The target was ADP-ribose pyrophosphatase from Bacillota.

Target sequence: MTWPTHIVAAGGYVFDKDGNILIVKTKNRGWDCTGGQIEKGESIEEGVLREILEESGVKASVRCLAGIYSNVGQHVFYDGVTPVPTKVMFDFICDYIDGELSTSDETDDVLWVPKDKVFEYVTNPTLIFRFQNVIGFDGRIQYCSYVSRPDFKLLSSRYV

Starting minibinder: MSLEDLMQLSARKLKRYVESEANLDRFLRDAFEEFDEDLGGTTWRSVSRRKKRAIKAELRAALDWIIDFDTEGQGYPLPPMVLVRLINKVLAQ

A model of the two together, with the target as the first chain:
Amino acid sequence: MTWPTHIVAAGGYVFDKDGNILIVKTKNRGWDCTGGQIEKGESIEEGVLREILEESGVKASVRCLAGIYSNVGQHVFYDGVTPVPTKVMFDFICDYIDGELSTSDETDDVLWVPKDKVFEYVTNPTLIFRFQNVIGFDGRIQYCSYVSRPDFKLLSSRYV
Amino acid sequence: MSLEDLMQLSARKLKRYVESEANLDRFLRDAFEEFDEDLGGTTWRSVSRRKKRAIKAELRAALDWIIDFDTEGQGYPLPPMVLVRLINKVLAQ
Repeated sequence: MTWPTHIVAAGGYVFDKDGNILIVKTKNRGWDCTGGQIEKGESIEEGVLREILEESGVKASVRCLAGIYSNVGQHVFYDGVTPVPTKVMFDFICDYIDGELSTSDETDDVLWVPKDKVFEYVTNPTLIFRFQNVIGFDGRIQYCSYVSRPDFKLLSSRYV
Repeated sequence: MSLEDLMQLSARKLKRYVESEANLDRFLRDAFEEFDEDLGGTTWRSVSRRKKRAIKAELRAALDWIIDFDTEGQGYPLPPMVLVRLINKVLAQ
């Protein structure tokens, strides 16, 4: 088996008809958007929609791409030698279609929250940055690189 | 699911899969077959009960470390060489 130099992931920021945003709670990171790694053989949009459904019970559609991010931190895994892949992430604004909120084995809680209340829940600086870009989305795609460890540091940012 | 498929899952999803003891034993049996040369030809069946428990504990710790490392929450997989190294650490005791 080979080890990737890069992995692709996506975040799903699902809005309901009232403008509330879907958040999920995980044991290790607290509150976050839905999302995960894109699997072999699926498009990025297919992967984010699959993760939304798995994590929350929600069926959604993709409205638009809001941001593209590279986490370019130089780290090694538990073994002290295997390099952590660069993560390339696509953040999508999505629309609720149907489904009842449900947790998975991966999530402890799932909520709709008003977007002006989201930062009462989401406290991780890296996640706050990405949520701010989604909530403030004005039709321009955020195009950024950052490191998230030891502390969040934005390295480059522009609109495309 | 094949070992190749399981190793491509995020650490969080792999942890969920191996919460079943039957799945965990199958995963490790398949890993010993796949990484036979790297593991010195040892089979999972031949590993002592004590060392099996230690390997399982090391795997869970590695998965937890990766999950905790992932601050943006969209996942990292378990590296194959991390799995090989944690197994060999126990086998060398």

All structures here were computer models, and their effects on binding were predicted, not measured.

Round one tried A62->V/P80->W. The binder's A62 lay against target Y78, and its P80 against target M1 and W3. Predicted affinity was about the same, so neither mutation was kept. Valine still met Y78, while tryptophan traded the W3 contact for hydrogen bonds to the backbone of M1 and T2, perhaps an even exchange.

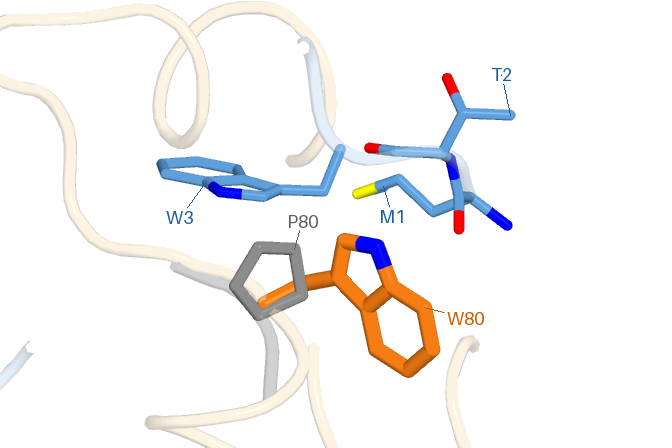
P80->W beside target M1, T2 and W3, with the old side chain gray, the new one orange and target residues blue. Here and below, any dashes link polar atoms that lie close in one sampled model; the text follows the consensus of the predictions, so the two can differ.

Next came K13->V/A62->E. The binder's K13, in helix 2, formed salt bridges with target E51 and E54, near R50. The pair was predicted to bind more weakly. Valine touched target E106 but made no salt bridges, a plausible cost, though placing glutamate against the Y78 ring may also have mattered.

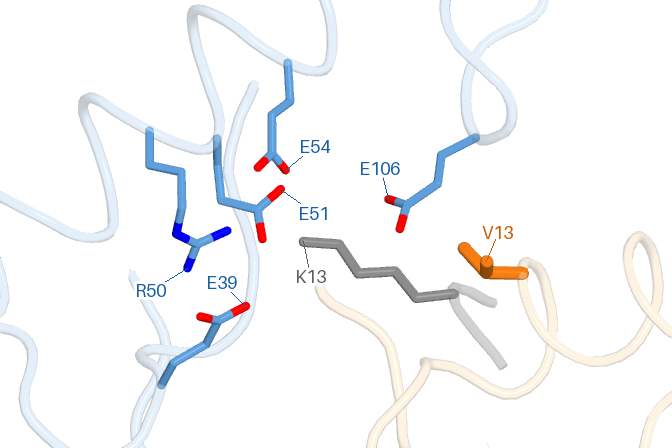
K13->V with target E39, R50, E51, E54 and E106.

Round three combined D68->K/L78->I. Binder D68, late in helix 4, hydrogen-bonded to target N28 and, through a backbone bond, to R149; binder L78 only grazed target W3. The modelled interface deteriorated. Lysine rested against N28 without either bond, possibly the cause, since isoleucine changed little.

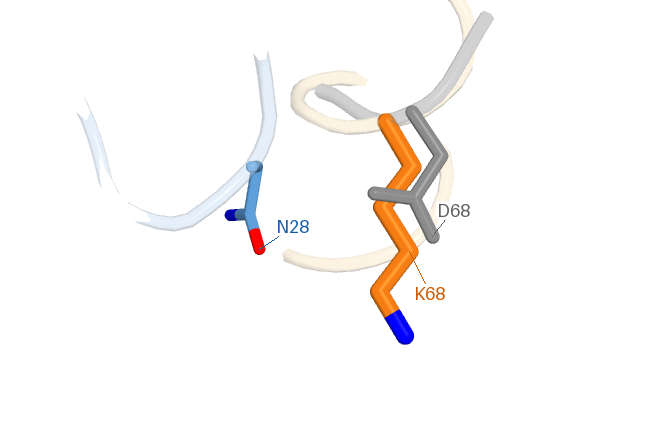
D68->K beside target N28.

E4->L/K13->R altered a binder glutamate on the fringe of the interface and the lysine bridging target E51 and E54. Predicted affinity fell. Arginine paired with target E39 instead, hinting that positive charge alone was not enough, although the leucine could share the blame.

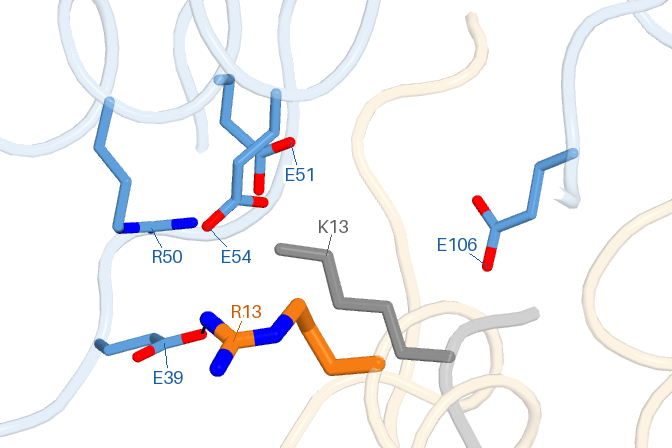
K13->R with target E39, R50, E51, E54 and E106.

Round five made just D68->N, at the aspartate bonded to target N28 and R149. It was predicted to bind more tightly and became the working design. Asparagine kept the R149 backbone bond but lost the one to N28, while binder D70 and T71 gained backbone bonds to target R29. A neutral side chain may have let the adjoining loop settle better than either charge did.

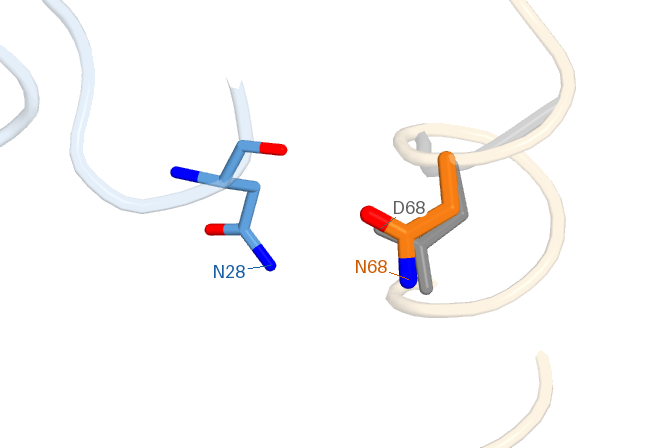
D68->N beside target N28.

Round six tested T71->D/K89->R. In the binder's loop, T71 hydrogen-bonded to target R29 and S148 and touched T126; binder K89 had no lasting contact. The pair was predicted to destabilize the complex. Aspartate gained a salt bridge to target R149, but binder E72 lost its own to K87 and binder Q74 its bond to A10, which may have outweighed the gain.

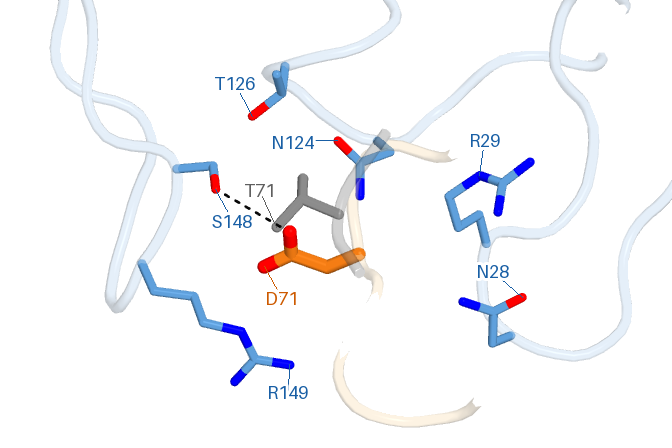
T71->D among target N28, R29, N124, T126, S148 and R149.

In I67->E/M81->Q, the binder's I67 leaned on target N28, and its M81 hardly reached target D79 and T82. The mutations were predicted to be harmless but no help, and were dropped. Glutamate hydrogen-bonded to N28 and glutamine met target W3 and T82, gains perhaps cancelled by lost backbone bonds to target R29.

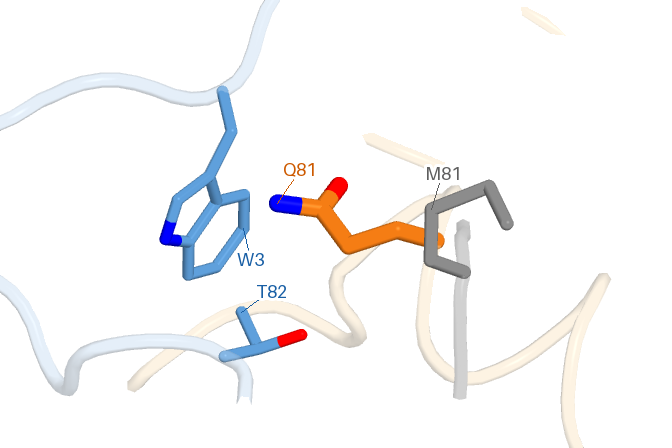
M81->Q beside target W3 and T82.

Round eight, K13->Y/P79->A, changed the salt-bridging lysine and a binder loop proline nestled against target W3, F77 and T82. Predicted affinity declined. Tyrosine reached E51 and E54 with hydrogen bonds only, and alanine no longer touched T82. Either lost charge or a looser loop could explain it.

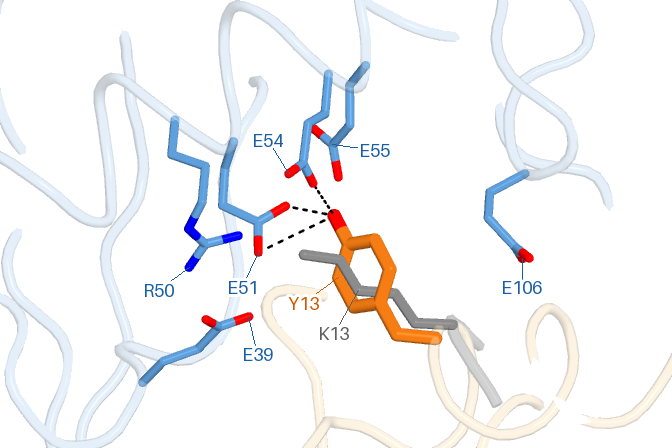
K13->Y with target E39, R50, E51, E54, E55 and E106.

S10->D/T71->D followed, replacing a binder serine that brushed target Q37 and the threonine by target R29, T126 and S148. This was predicted to be harmful. Binder D10 sat near the like charges of target E51 and E106. D71 again paired with R149 while the bonds to K87 and A10 again disappeared, suggesting a recurring trade-off in this loop.

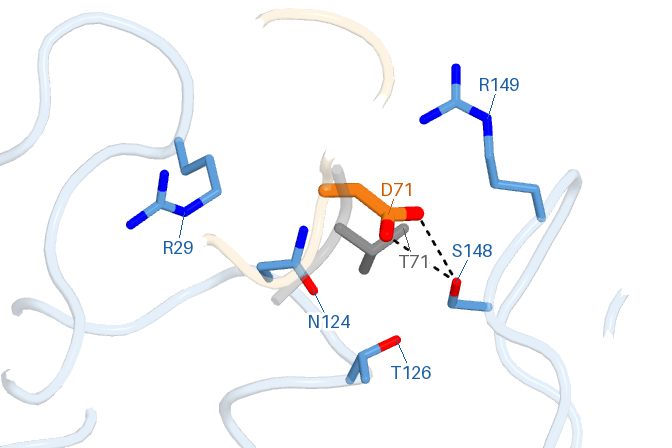
T71->D among target R29, N124, T126, S148 and R149.

Round ten tried K13->E/R16->Q. Binder K13 faced target E51 and E54, and binder R16 lay along target D105 and E106. The variant was predicted to bind more weakly. The new glutamate sat close to E106, and glutamine scarcely reached D105. Stripping positive charge from helix 2 probably suited this acidic surface poorly.

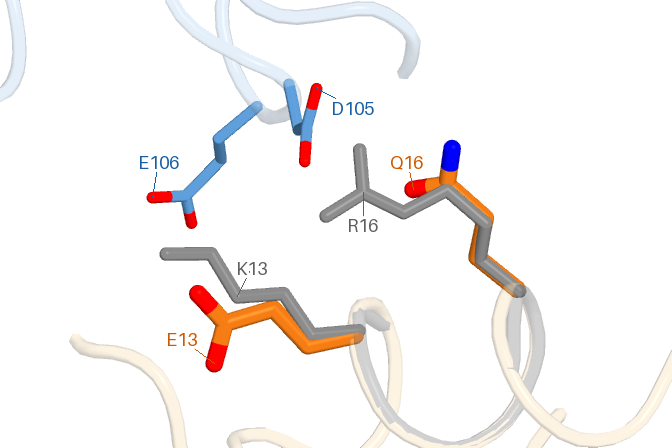
K13->E/R16->Q near target D105 and E106, with the old binder overlaid on the new pose.

Then came D70->A/L78->V. Binder D70 had a salt bridge to target K87 and a backbone bond to R29, while binder L78 skimmed target W3. The modelled interface worsened. Alanine made neither bond, and valine remained peripheral, so the missing aspartate seemed the likelier cause.

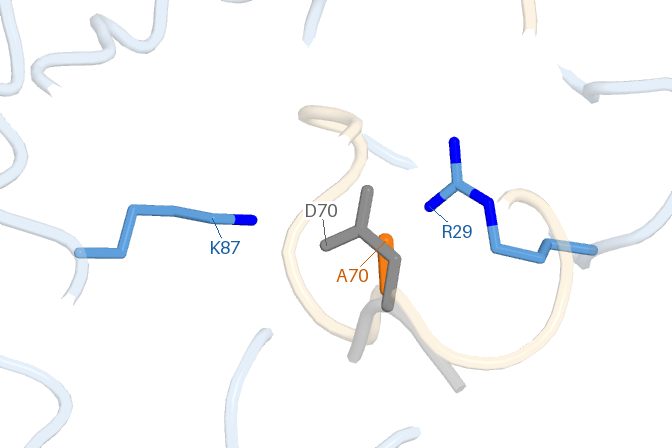
D70->A with target R29 and K87.

Round twelve tested E72->W alone. The binder's E72 hydrogen-bonded to target N71 and Y146, paired with K87 and touched M89. Predicted affinity dropped. Tryptophan lay against target A10, G11, D32, M89 and R130, but that broad contact apparently could not replace the glutamate's polar bonds.

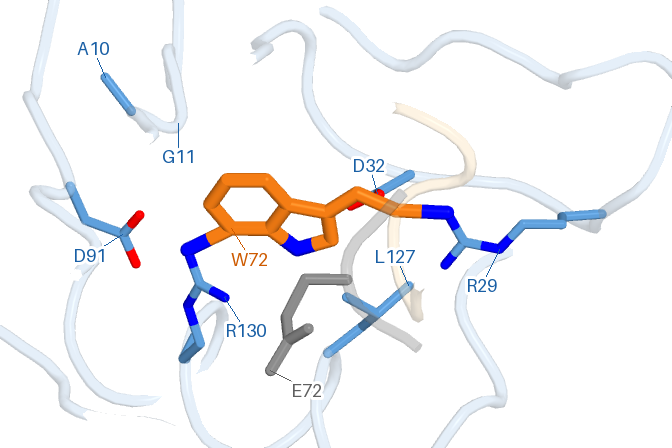
E72->W among target A10, G11, R29, D32, D91, L127 and R130.

E58->A removed a side chain in binder helix 4 that hydrogen-bonded to target Y78. It was predicted to destabilize the complex. Alanine made no stable contact, and the binder's loop shifted its contacts too. The lost bond may not be the whole explanation, since it also vanished in round one without a net penalty.

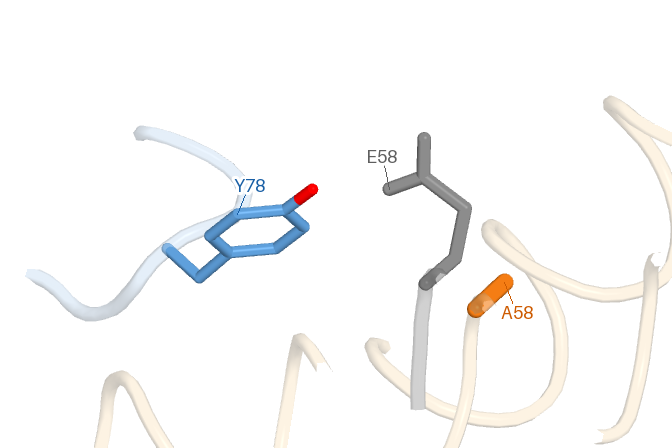
E58->A beside target Y78.

Round fourteen made F69->Q, where the binder's ring at the end of helix 4 sat against target H75, V84 and R149. The result was predicted to bind much more weakly. Glutamine hydrogen-bonded to R149 but abandoned H75 and V84, suggesting that this spot needed a large nonpolar surface.

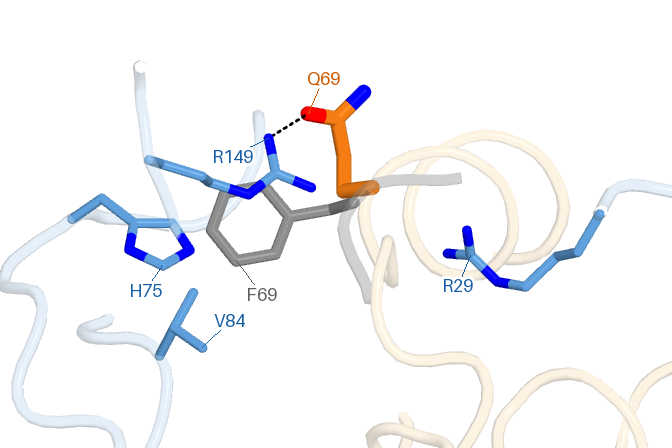
F69->Q among target R29, H75, V84 and R149.

D70->S revisited the binder aspartate bonded to target K87 and R29. Predicted affinity fell. Serine managed a hydrogen bond to K87, but the salt bridge and the R29 bond were gone. Together with the alanine variant, this pointed to a need for negative charge here.

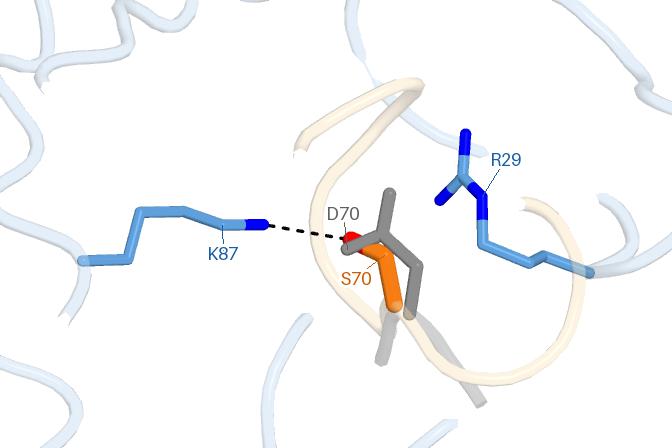
D70->S with target R29 and K87.

Round sixteen, E72->K, reversed the charge of the binder residue bonded to target N71, Y146 and K87. The modelled interface deteriorated sharply. Lysine found target Y13 and D32 but lay close to the positive R130. Like tryptophan, it gave up the glutamate's bonds, and repulsion probably added to the cost.

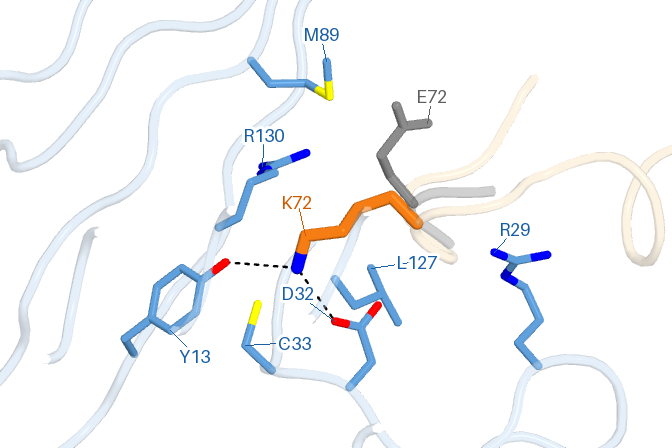
E72->K among target Y13, R29, D32, C33, M89, L127 and R130.

Next was Q74->D/R85->F. In the binder's loop, Q74 hydrogen-bonded to target R130 and the backbones of A10 and Q37; in helix 5, R85 paired with target D79 and touched V81. Predicted affinity rose, and this became the working design. Aspartate formed a salt bridge with target R29, despite nearby E51, E55 and E106, and phenylalanine settled against target Y78 and D79. Either the new charge pair or the aromatic contact could have been responsible.

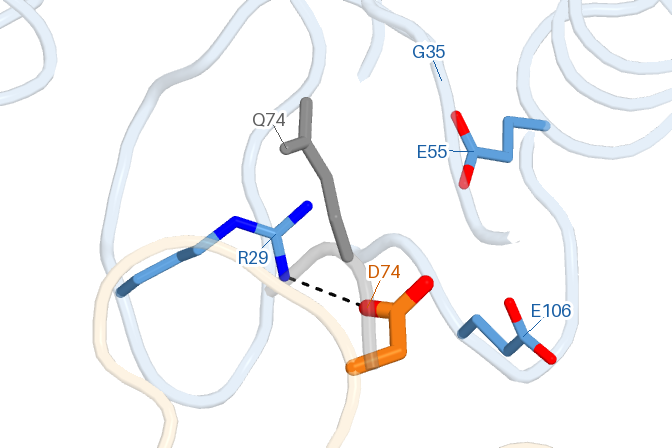
Q74->D near target R29, G35, E55 and E106, with the old binder overlaid on the new pose.

Round eighteen tried M7->L/T71->D. Binder M7 touched target M1, and binder T71 now only brushed target R29, N124, S148 and R149. The pair was predicted to stabilize the complex and was kept. Leucine still met M1, while aspartate bonded to S148 and formed a salt bridge with R149. Unlike in rounds six and nine, the threonine had little left to lose and Q74 was already gone, which may explain the difference, though leucine's share was never isolated.

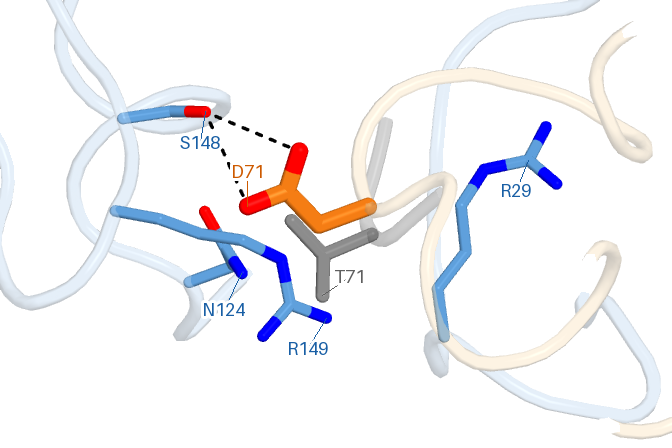
T71->D among target R29, N124, S148 and R149.

That design was the best overall. It carried M7->L/D68->N/T71->D/Q74->D/R85->F and was predicted to bind far more tightly than the start, with a confidently modelled interface.

Final minibinder: MSLEDLLQLSARKLKRYVESEANLDRFLRDAFEEFDEDLGGTTWRSVSRRKKRAIKAELRAALDWIINFDDEGDGYPLPPMVLVFLINKVLAQ

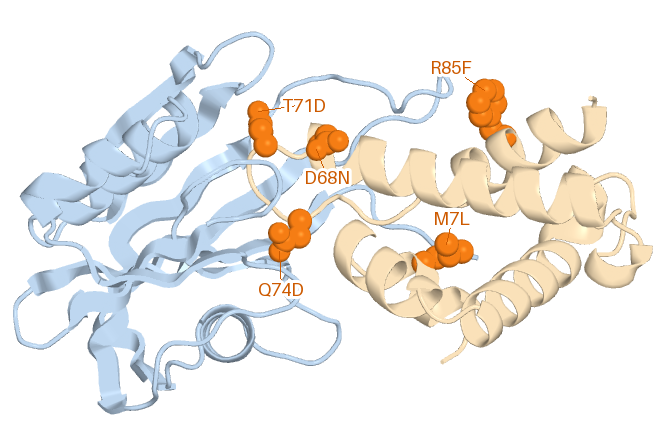
The whole final complex, with the target pale blue, the binder pale orange and side chains that differ from the start as orange spheres.

For this target, the predictions favored an aromatic anchor followed by an acidic loop. The strongest evidence was for binder F69, against target H75, V84 and R149, and binder E72, which finally bonded to target N71, Y146 and R130. Binder D70 supplied a partner for target K87, and neutral asparagine was preferred at binder position 68. Binder D71 and D74 paired with target R149 and R29, though both arrived with other mutations, and D71 was favored only in the design already carrying D74 and F85.

Around that loop, the models favored positive K13 and R16 on the binder facing the target's acidic patch, and nonpolar binder residues, including W65, Y76, P79 and F85, covering target W3, F77 and Y78, although none of these was tested alone. They argued against a small polar replacement for binder F69, bulk or positive charge at 72, removing the acids at 58 or 70, and replacing K13. New contacts often failed to raise predicted affinity when they came at the expense of bonds the loop already made.